Interviewer: The target is a PPOX class F420-dependent oxidoreductase from a Chloroflexota bacterium, with this sequence: MNLSPELRALLEKKAFGHVITMNPDGSPQVTLVWVDVHNEKPSFNTNTARQKGRNLSRDQRVMMSVQDPDNLGNYALIEGTAQVSTDGAAAQIDHLAQKYSGAAQYRMAPGEVRISVDIDVTRVSGRGPWVA

The starting design is an 82-residue minibinder: SKKLSLREILKLLRAFTAALNGPGKKLSDKQREKAKRKFKKIFGVPYEKFLSSPDDDGVNVRSVVDDDFNLDFDFDFDFDDD

Predicted starting complex, target first:
Amino acid sequence: MNLSPELRALLEKKAFGHVITMNPDGSPQVTLVWVDVHNEKPSFNTNTARQKGRNLSRDQRVMMSVQDPDNLGNYALIEGTAQVSTDGAAAQIDHLAQKYSGAAQYRMAPGEVRISVDIDVTRVSGRGPWVA
Amino acid sequence: SKKLSLREILKLLRAFTAALNGPGKKLSDKQREKAKRKFKKIFGVPYEKFLSSPDDDGVNVRSVVDDDFNLDFDFDFDFDDD
């Protein structure tokens, strides 16, 4: 599914995403993430050691709920499959750190491996202009 | 005995985000601190740390029951929105 101008505009704001991944026992895990557009897709960044990173390695199903910081009754619920990559992930987290905190770059721990999670969207729902 | 659905949990999280980070800040300082305490009780982490970290482990839905997600908060938000 192509990224609509309305959803792109939301993801370019300092919005927060609630990402849902599936634990090994089938229960969902919910985490808060910084969001952006990466490779023309809704995206967030994590590392391989985090539970959500391990979850997505096993089960690529992902949901992300993004609330509009300018209209708090509006949100996009993004459903799709995760495309995980390391290429460009360090640049992405630097840009996210600049966007959300103003830091020049993200300070990585020794041995930390960052990953980009780009969402191949299958459905967008919720409330707001991004809902068709 | 009932677990909250994923939809109900996401609705609650949207309400917390709106209450704690919303433009125009509808809550008094006292109400804001009450909301932060309840967030920490439900999710096990301070709200500020949840916002400032791109990679925390968040919360597992299985650890939340209806009694822990009491929706009678003193917020102006409608948890029953479409």
């Amino acid at each position: 599914m192509n990224l609509s101008p309305e959803l792109r505009a939301l993801l370019e704001k300092k919005a927060f995403g609630h990402v849902i991944t599936m634990n090994p026992d089938g229960s969902p895990q919910v985490t808060l993430v910084w969001v952006d557009v990466h490779n023309e897709k809704p995206s967030f960044n994590t590392n391989t050691a985090r539970q959500k990173g391990r979850n997505l390695s096993r089960d690529q199903r992902v949901m992300m709920s993004v609330q509009d910081p300018d209209n708090l009754g509006n949100y996009a619920l993004i459903e799709g499959t995760a495309q995980v990559s390391t290429d460009g992930a360090a640049a992405q987290i630097d840009h996210l750190a600049q966007k959300y905190s103003g830091a020049a770059q993200y300070r990585m721990a020794p041995g930390e491996v960052r990953i980009s999670v780009d969402i191949d969207v299958t459905r967008v729902s919720g409330r707001g202009p991004w809902v068709a | 005995s009932k677990k909250l659905s994923l939809r109900e949990i996401l609705k609650l999280l949207r309400a917390f985000t709106a209450a704690l980070n919303g433009p125009g800040k509808k809550l008094s300082d006292k109400q804001r601190e009450k909301a932060k305490r309840k967030f920490k009780k439900i999710f096990g982490v301070p709200y500020e740390k949840f916002l400032s970290s791109p990679d925390d482990d968040g919360v597992n839905v299985r650890s939340v029951v209806d009694d822990d997600f009491n929706l009678d908060f003193d917020f102006d938000f409608d948890f029953d929105d479409d």

Where do they meet?

Designer: The binder's first helix lies across target strands bearing His18, Ile20, Met63 and Gln67. Its third helix reaches target Phe16 and Leu32, and the acidic loop that follows runs past target Arg50 and pairs with the backbone at Pro28 and Val30. All structures here are computed, and every effect comes from comparing predictions rather than from measurement. The best design so far serves as the template for each variant.

Interviewer: Would R14K+L51R leave the binder binding any differently from the starting template?

Designer: Yes, more weakly, by prediction. In the template, binder Arg14 lies against target Gln67 and Tyr75, with a backbone hydrogen bond to Gln67, while binder Leu51 touches target Phe16 and Leu32. The variant cannot be placed reliably, so neither substitution can be singled out.

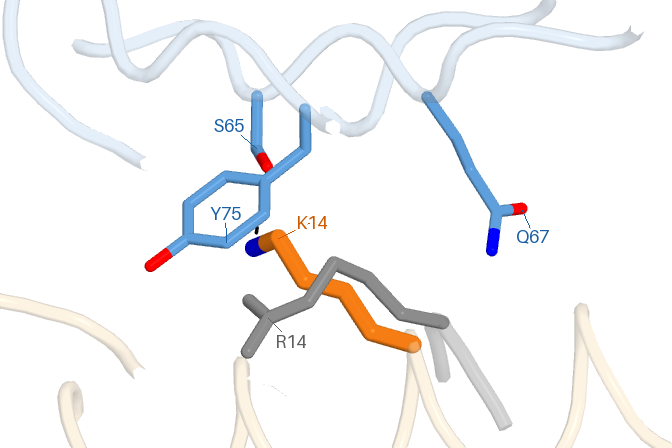
R14K beside target Ser65, Gln67 and Tyr75, with the old side chain gray, the new one orange and target residues blue. Dashes in these pictures mark polar contacts in a single prediction; a bond that most other predictions lack is treated as absent in the text.

Interviewer: Is binding better after R14F+A18W, or not?

Designer: Not better; it is predicted to be about unchanged. Both new rings in the first helix reach target Leu72 and Gly73, but binder residue 14 loses its hydrogen bond. The pose shifts and binder Asp55 gives up a salt bridge to target Arg114, so gains and losses may cancel.

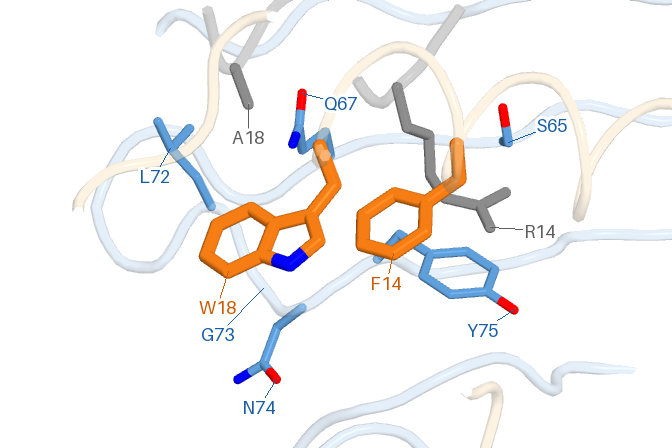
R14F+A18W near target Gln67, Leu72, Gly73 and Tyr75.

Interviewer: Is this binder improved by L6Y+R14K?

Designer: It appears not; predicted binding worsens. Binder Leu6, early in the first helix, normally sits on target Ile20, Pro28 and Met63. Tyrosine might crowd that patch, but the variant's position is uncertain, and both weakened variants so far share R14K.

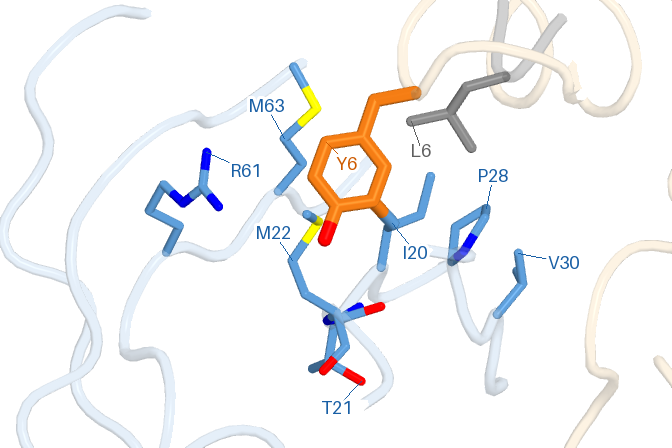
L6Y beside target Ile20, Pro28 and Met63.

Interviewer: Tell me plainly whether L13H+L51F helps or harms.

Designer: It harms predicted binding. Binder Leu13 rests on target His18 and Val30, where histidine would be more polar, and phenylalanine adds bulk at binder position 51. Either could matter, and there is no dependable pose to decide between them.

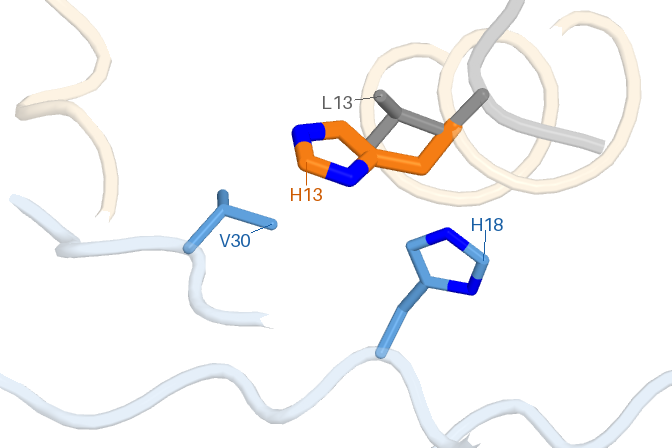
L13H beside target His18 and Val30.

Interviewer: What consequence does D57E have for binding?

Designer: Essentially none is predicted. The longer acid in the binder's loop keeps the salt bridge to target Arg50 and the backbone hydrogen bond to target Gln29. Its bond to the backbone of target Gln51 disappears, apparently at little cost. The starting design remains the template.

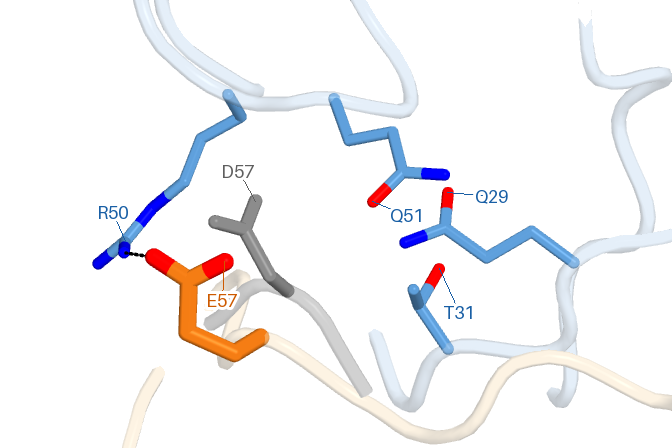
D57E among target Gln29, Arg50 and Gln51.

Interviewer: Would L6P make the binder bind any differently?

Designer: Yes, far more strongly in the prediction, and it becomes the template. Binder Pro6 keeps target Ile20 and Met63 but lets go of Pro28. Next door, binder Arg7 now lies on Met63 and forms a salt bridge with target Glu79, though it also nears the positive target Arg123. Proline fits well at the beginning of a helix, and I infer that its compact, rigid ring helps this one settle against the strands.

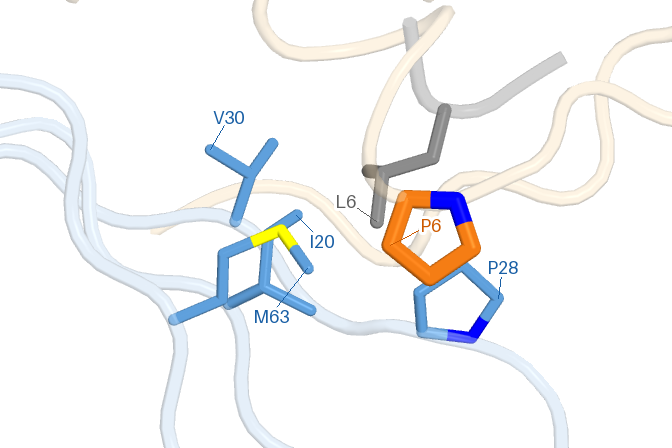
L6P beside target Ile20, Pro28 and Met63.

Interviewer: Is binding better after R14K alone, or not?

Designer: Not. It's predicted to be worse. In this template, binder Arg14 hydrogen-bonds to target Ser65 as well as Gln67. Lysine stays against Gln67 and target Tyr75, but trades both bonds for one to target His18. Arginine's broad, flat tip probably suits this polar patch better, which may also account for the earlier R14K results.

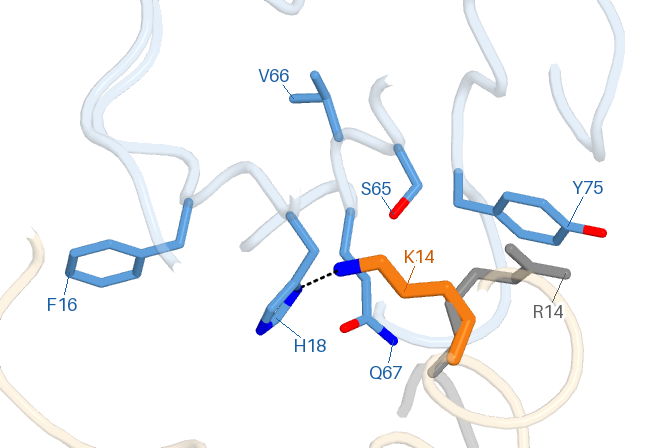
R14K among target His18, Ser65, Gln67 and Tyr75.

Interviewer: Is the binder improved by P6L+N21L?

Designer: It appears not; predicted binding worsens sharply. Binder Leu21 reaches target Phe16, whereas the asparagine only grazed target Leu72. But binder Leu6 holds just target Ile20, and binder Arg7 loses target Met63 and Glu79. That fits undoing the proline's benefit, although N21L may contribute.

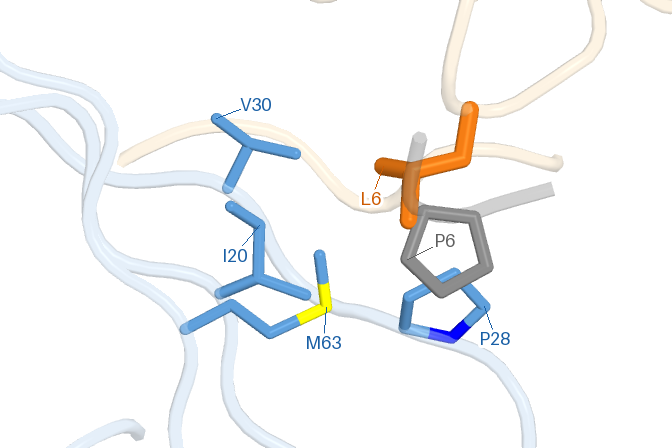
P6L beside target Ile20, Pro28 and Met63.

Interviewer: Does L10R+G58Q help or harm?

Designer: It harms predicted binding severely, leaving no trustworthy pose. Binder Leu10 normally nestles among target His18, Ile20, Met63 and Ser65, probably a poor place to bury a charge. Binder Gly58 skims the target strand from Gln29 to Thr31, where a side chain might not fit. The two effects can't be separated.

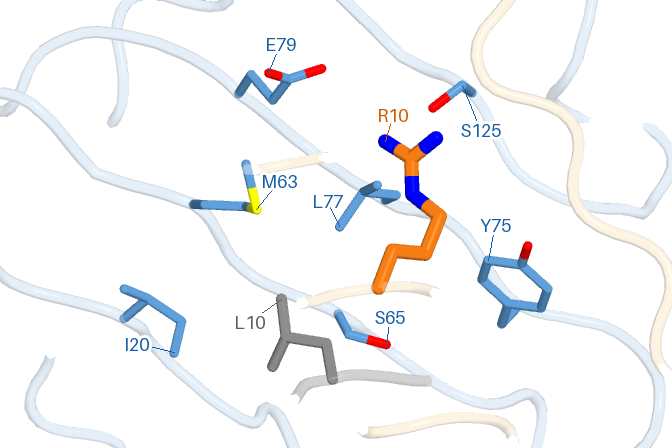
L10R, with the variant laid onto the earlier design's pose, near target Ile20, Met63, Ser65 and Leu77.

Interviewer: What consequence does I9D+R14F have?

Designer: Binding is expected to become much weaker, and the variant has no clear placement. Binder Ile9 covers target Ile20, Pro28 and Val30, a nonpolar surface offering aspartate no partner. I suspect that charge, since R14F was tolerated alongside A18W. That was on another template, though, and phenylalanine also lacks arginine's hydrogen-bonding tip.

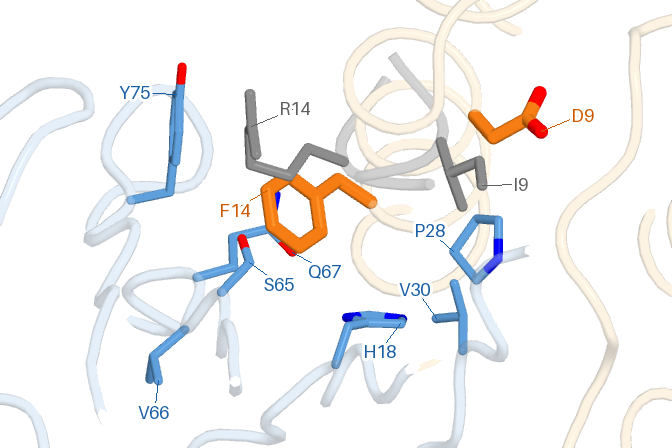
I9D+R14F near target Pro28, Val30, Gln67 and Tyr75.

Interviewer: Would R7L+L10I change how the binder binds?

Designer: Yes, it is predicted to bind far more weakly. Binder Leu7 cannot pair with target Glu79 and hardly reaches target Met63. Binder Ile10 gains target Leu77 but leaves His18 and Met63, and binder Arg14 loses its bond to target Gln67. The helix seems to need particular shapes or charges here, beyond mere hydrophobicity.

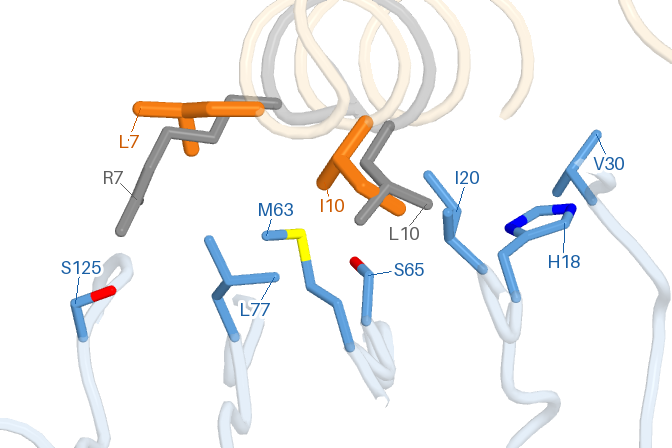
R7L+L10I near target His18, Ile20, Met63 and Leu77.

Interviewer: Is binding better after L13V+F50M, or not?

Designer: Not better; the prediction is about the same. Binder Leu13 and Phe50, from the first and third helices, each touch target His18 and Val30. Afterwards valine keeps only His18 and methionine only Val30. Both target residues stay covered, which may be enough. The template still carries only L6P.

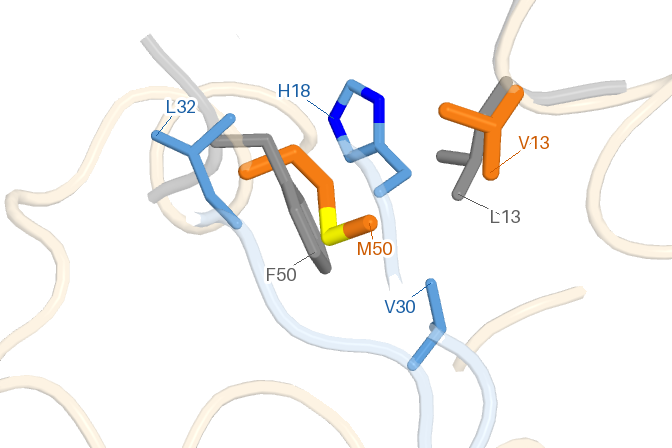
L13V+F50M beside target His18, Val30 and Leu32.

Interviewer: Is the binder improved by F50Y+L51R?

Designer: It appears so; predicted binding strengthens, and both substitutions join the template. Binder Tyr50 keeps a ring against target His18, adds a hydrogen bond to it, and trades target Val30 for Thr31 and Leu32. Binder Arg51 lies on target Phe16, where leucine merely brushed Leu32. In the loop, binder Asp55 loses its bond to target Tyr106 but gains backbone pairing with Leu32 and a bond to target Thr46. This variant alone can't divide the credit.

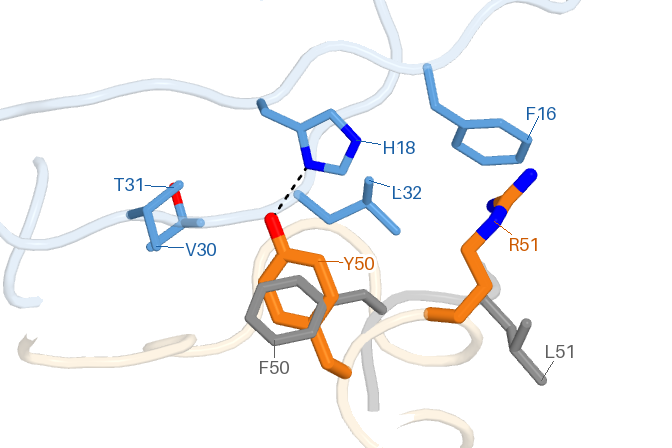
F50Y+L51R among target Phe16, His18, Thr31 and Leu32.

Interviewer: Tell me plainly whether R51M helps or harms.

Designer: Neither, really, in the prediction. The binder's methionine rests on target Leu32 instead of Phe16. A positive charge seems unnecessary here, which points toward Tyr50 as the source of the previous gain.

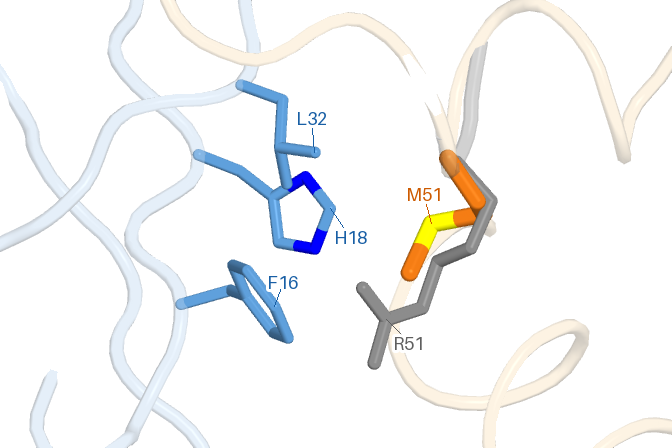
R51M near target Phe16 and Leu32.

Interviewer: What consequence does R51L+P54I have?

Designer: None to speak of; modelled binding is unchanged. Binder Leu51 has only slight contact with target Leu32. In the loop, binder Ile54 keeps proline's partners, target Leu32 and Trp34, and adds Phe16 and Val33. It may compensate for the arginine, or neither change may matter much. The template keeps Arg51 and Pro54.

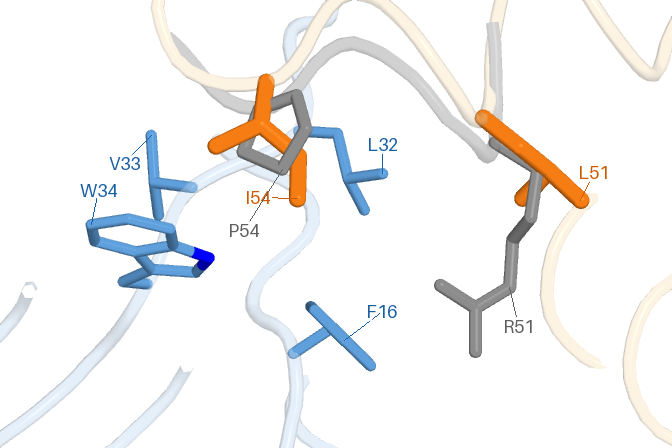
R51L+P54I beside target Phe16, Leu32, Val33 and Trp34.

Interviewer: Would G22D+V59I leave the binder binding any differently?

Designer: Yes, more strongly by prediction, so both are carried forward. Binder Asp22, in the loop after the first helix, rests on target Leu72, which glycine scarcely reached. Binder Ile59 retains the backbone pairing with target Val30 and now presses its larger side chain against it. Binder Arg62 also gains a hydrogen bond to target Ser27. Better filling beside the strand is a plausible cause, but neither substitution is isolated.

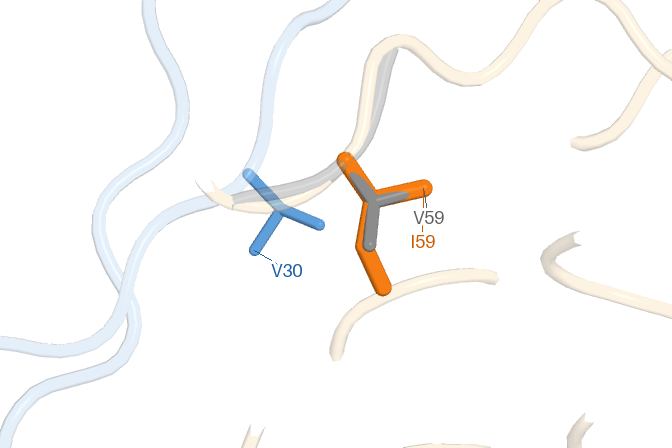
V59I beside target Val30.

Interviewer: Is binding better after R7K+R51M, or not?

Designer: Not better; essentially unchanged, as computed. Binder Lys7 keeps target Met63 and adds Leu77, but loses the salt bridge to target Glu79. Binder Met51 again moves from target Phe16 to Leu32. So that salt bridge seems dispensable, at least while a long side chain covers Met63.

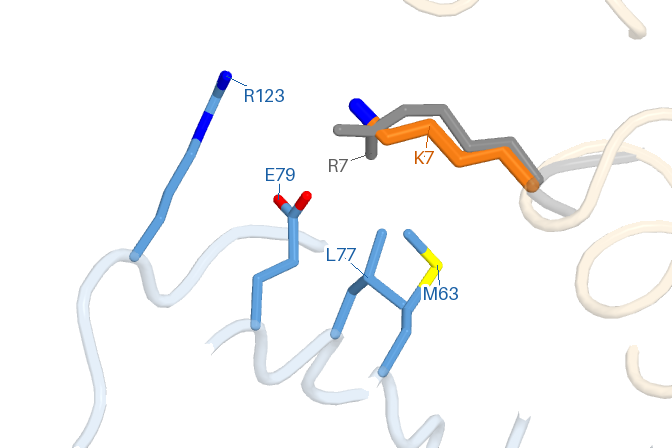
R7K among target Met63, Leu77, Glu79 and Arg123.

Interviewer: Is the binder improved by R7K+A18I?

Designer: It appears not; predicted binding hardly moves. This time binder Lys7 keeps the bridge to target Glu79 while touching Met63 and Leu77. Binder Ile18 makes fuller contact with target Leu72 than alanine did, with no evident benefit, much like the earlier tryptophan. The template stays as it is.

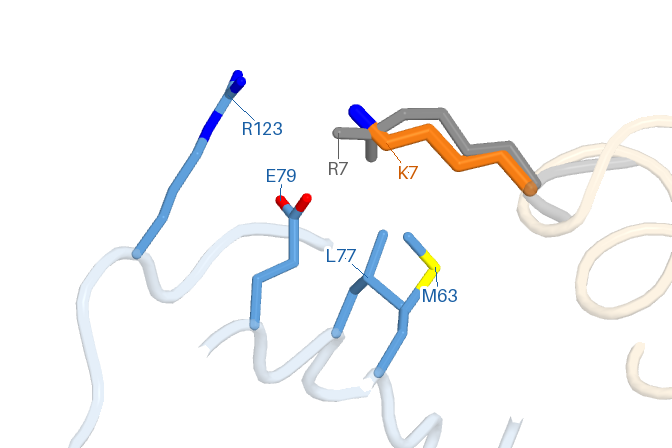
R7K beside target Met63, Leu77, Glu79 and Arg123.

Interviewer: Does R14H+P54K help or harm?

Designer: It harms, according to the prediction. Binder His14 keeps target Gln67 and Tyr75 but loses the hydrogen bond to target Ser65, as lysine did. Binder Lys54 keeps target Trp34 but leaves Leu32, and binder Tyr50 loses Leu32 too. Either the shorter residue at 14 or the charge beside a nonpolar patch could be responsible.

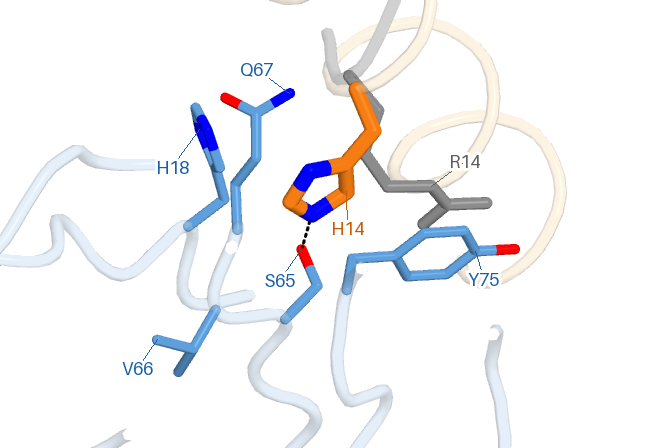
R14H near target Ser65, Gln67 and Tyr75.

Interviewer: Which design comes out best overall?

Designer: The one with L6P+G22D+F50Y+L51R+V59I. Its interface is modelled with confidence, and it is predicted to bind far better than the start. Its sequence is: SKKLSPREILKLLRAFTAALNDPGKKLSDKQREKAKRKFKKIFGVPYEKYRSSPDDDGINVRSVVDDDFNLDFDFDFDFDDD

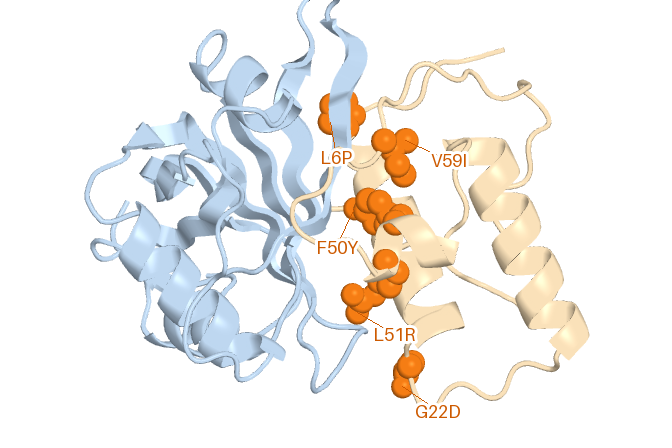
The whole final complex, with the target pale blue, the binder pale orange and side chains that differ from the start as orange spheres.

Interviewer: What does this target want from a binder?

Designer: The predictions favor a helix seated closely on the target's strands. That means proline at binder position 6, and nonpolar Ile9, Leu10 and Leu13 over target His18, Ile20 and Val30. Position 7 takes arginine or lysine across target Met63, while arginine is the safest choice at 14, facing target Ser65, Gln67 and Tyr75.

They also favor binder Tyr50, which can both touch and hydrogen-bond to target His18, and a nonpolar residue at 54 by target Leu32 and Trp34. Binder Ile59 and Asp22 are favored as a pair. The acidic binder loop at 55 to 57 complements target Arg50, Lys52 and Arg114, and backbone pairing with target Pro28, Val30 and Leu32 holds throughout the final design's loop. Binder position 51 is permissive, and extra bulk at 18 shows no benefit.

The predictions argue against lysine at binder position 14 and a return to leucine at 6. With less certainty, because the changes came in pairs, they also discourage charges at 9, 10 or 54, histidine at 13 or 14, glutamine at 58, and leucine at 7 combined with isoleucine at 10.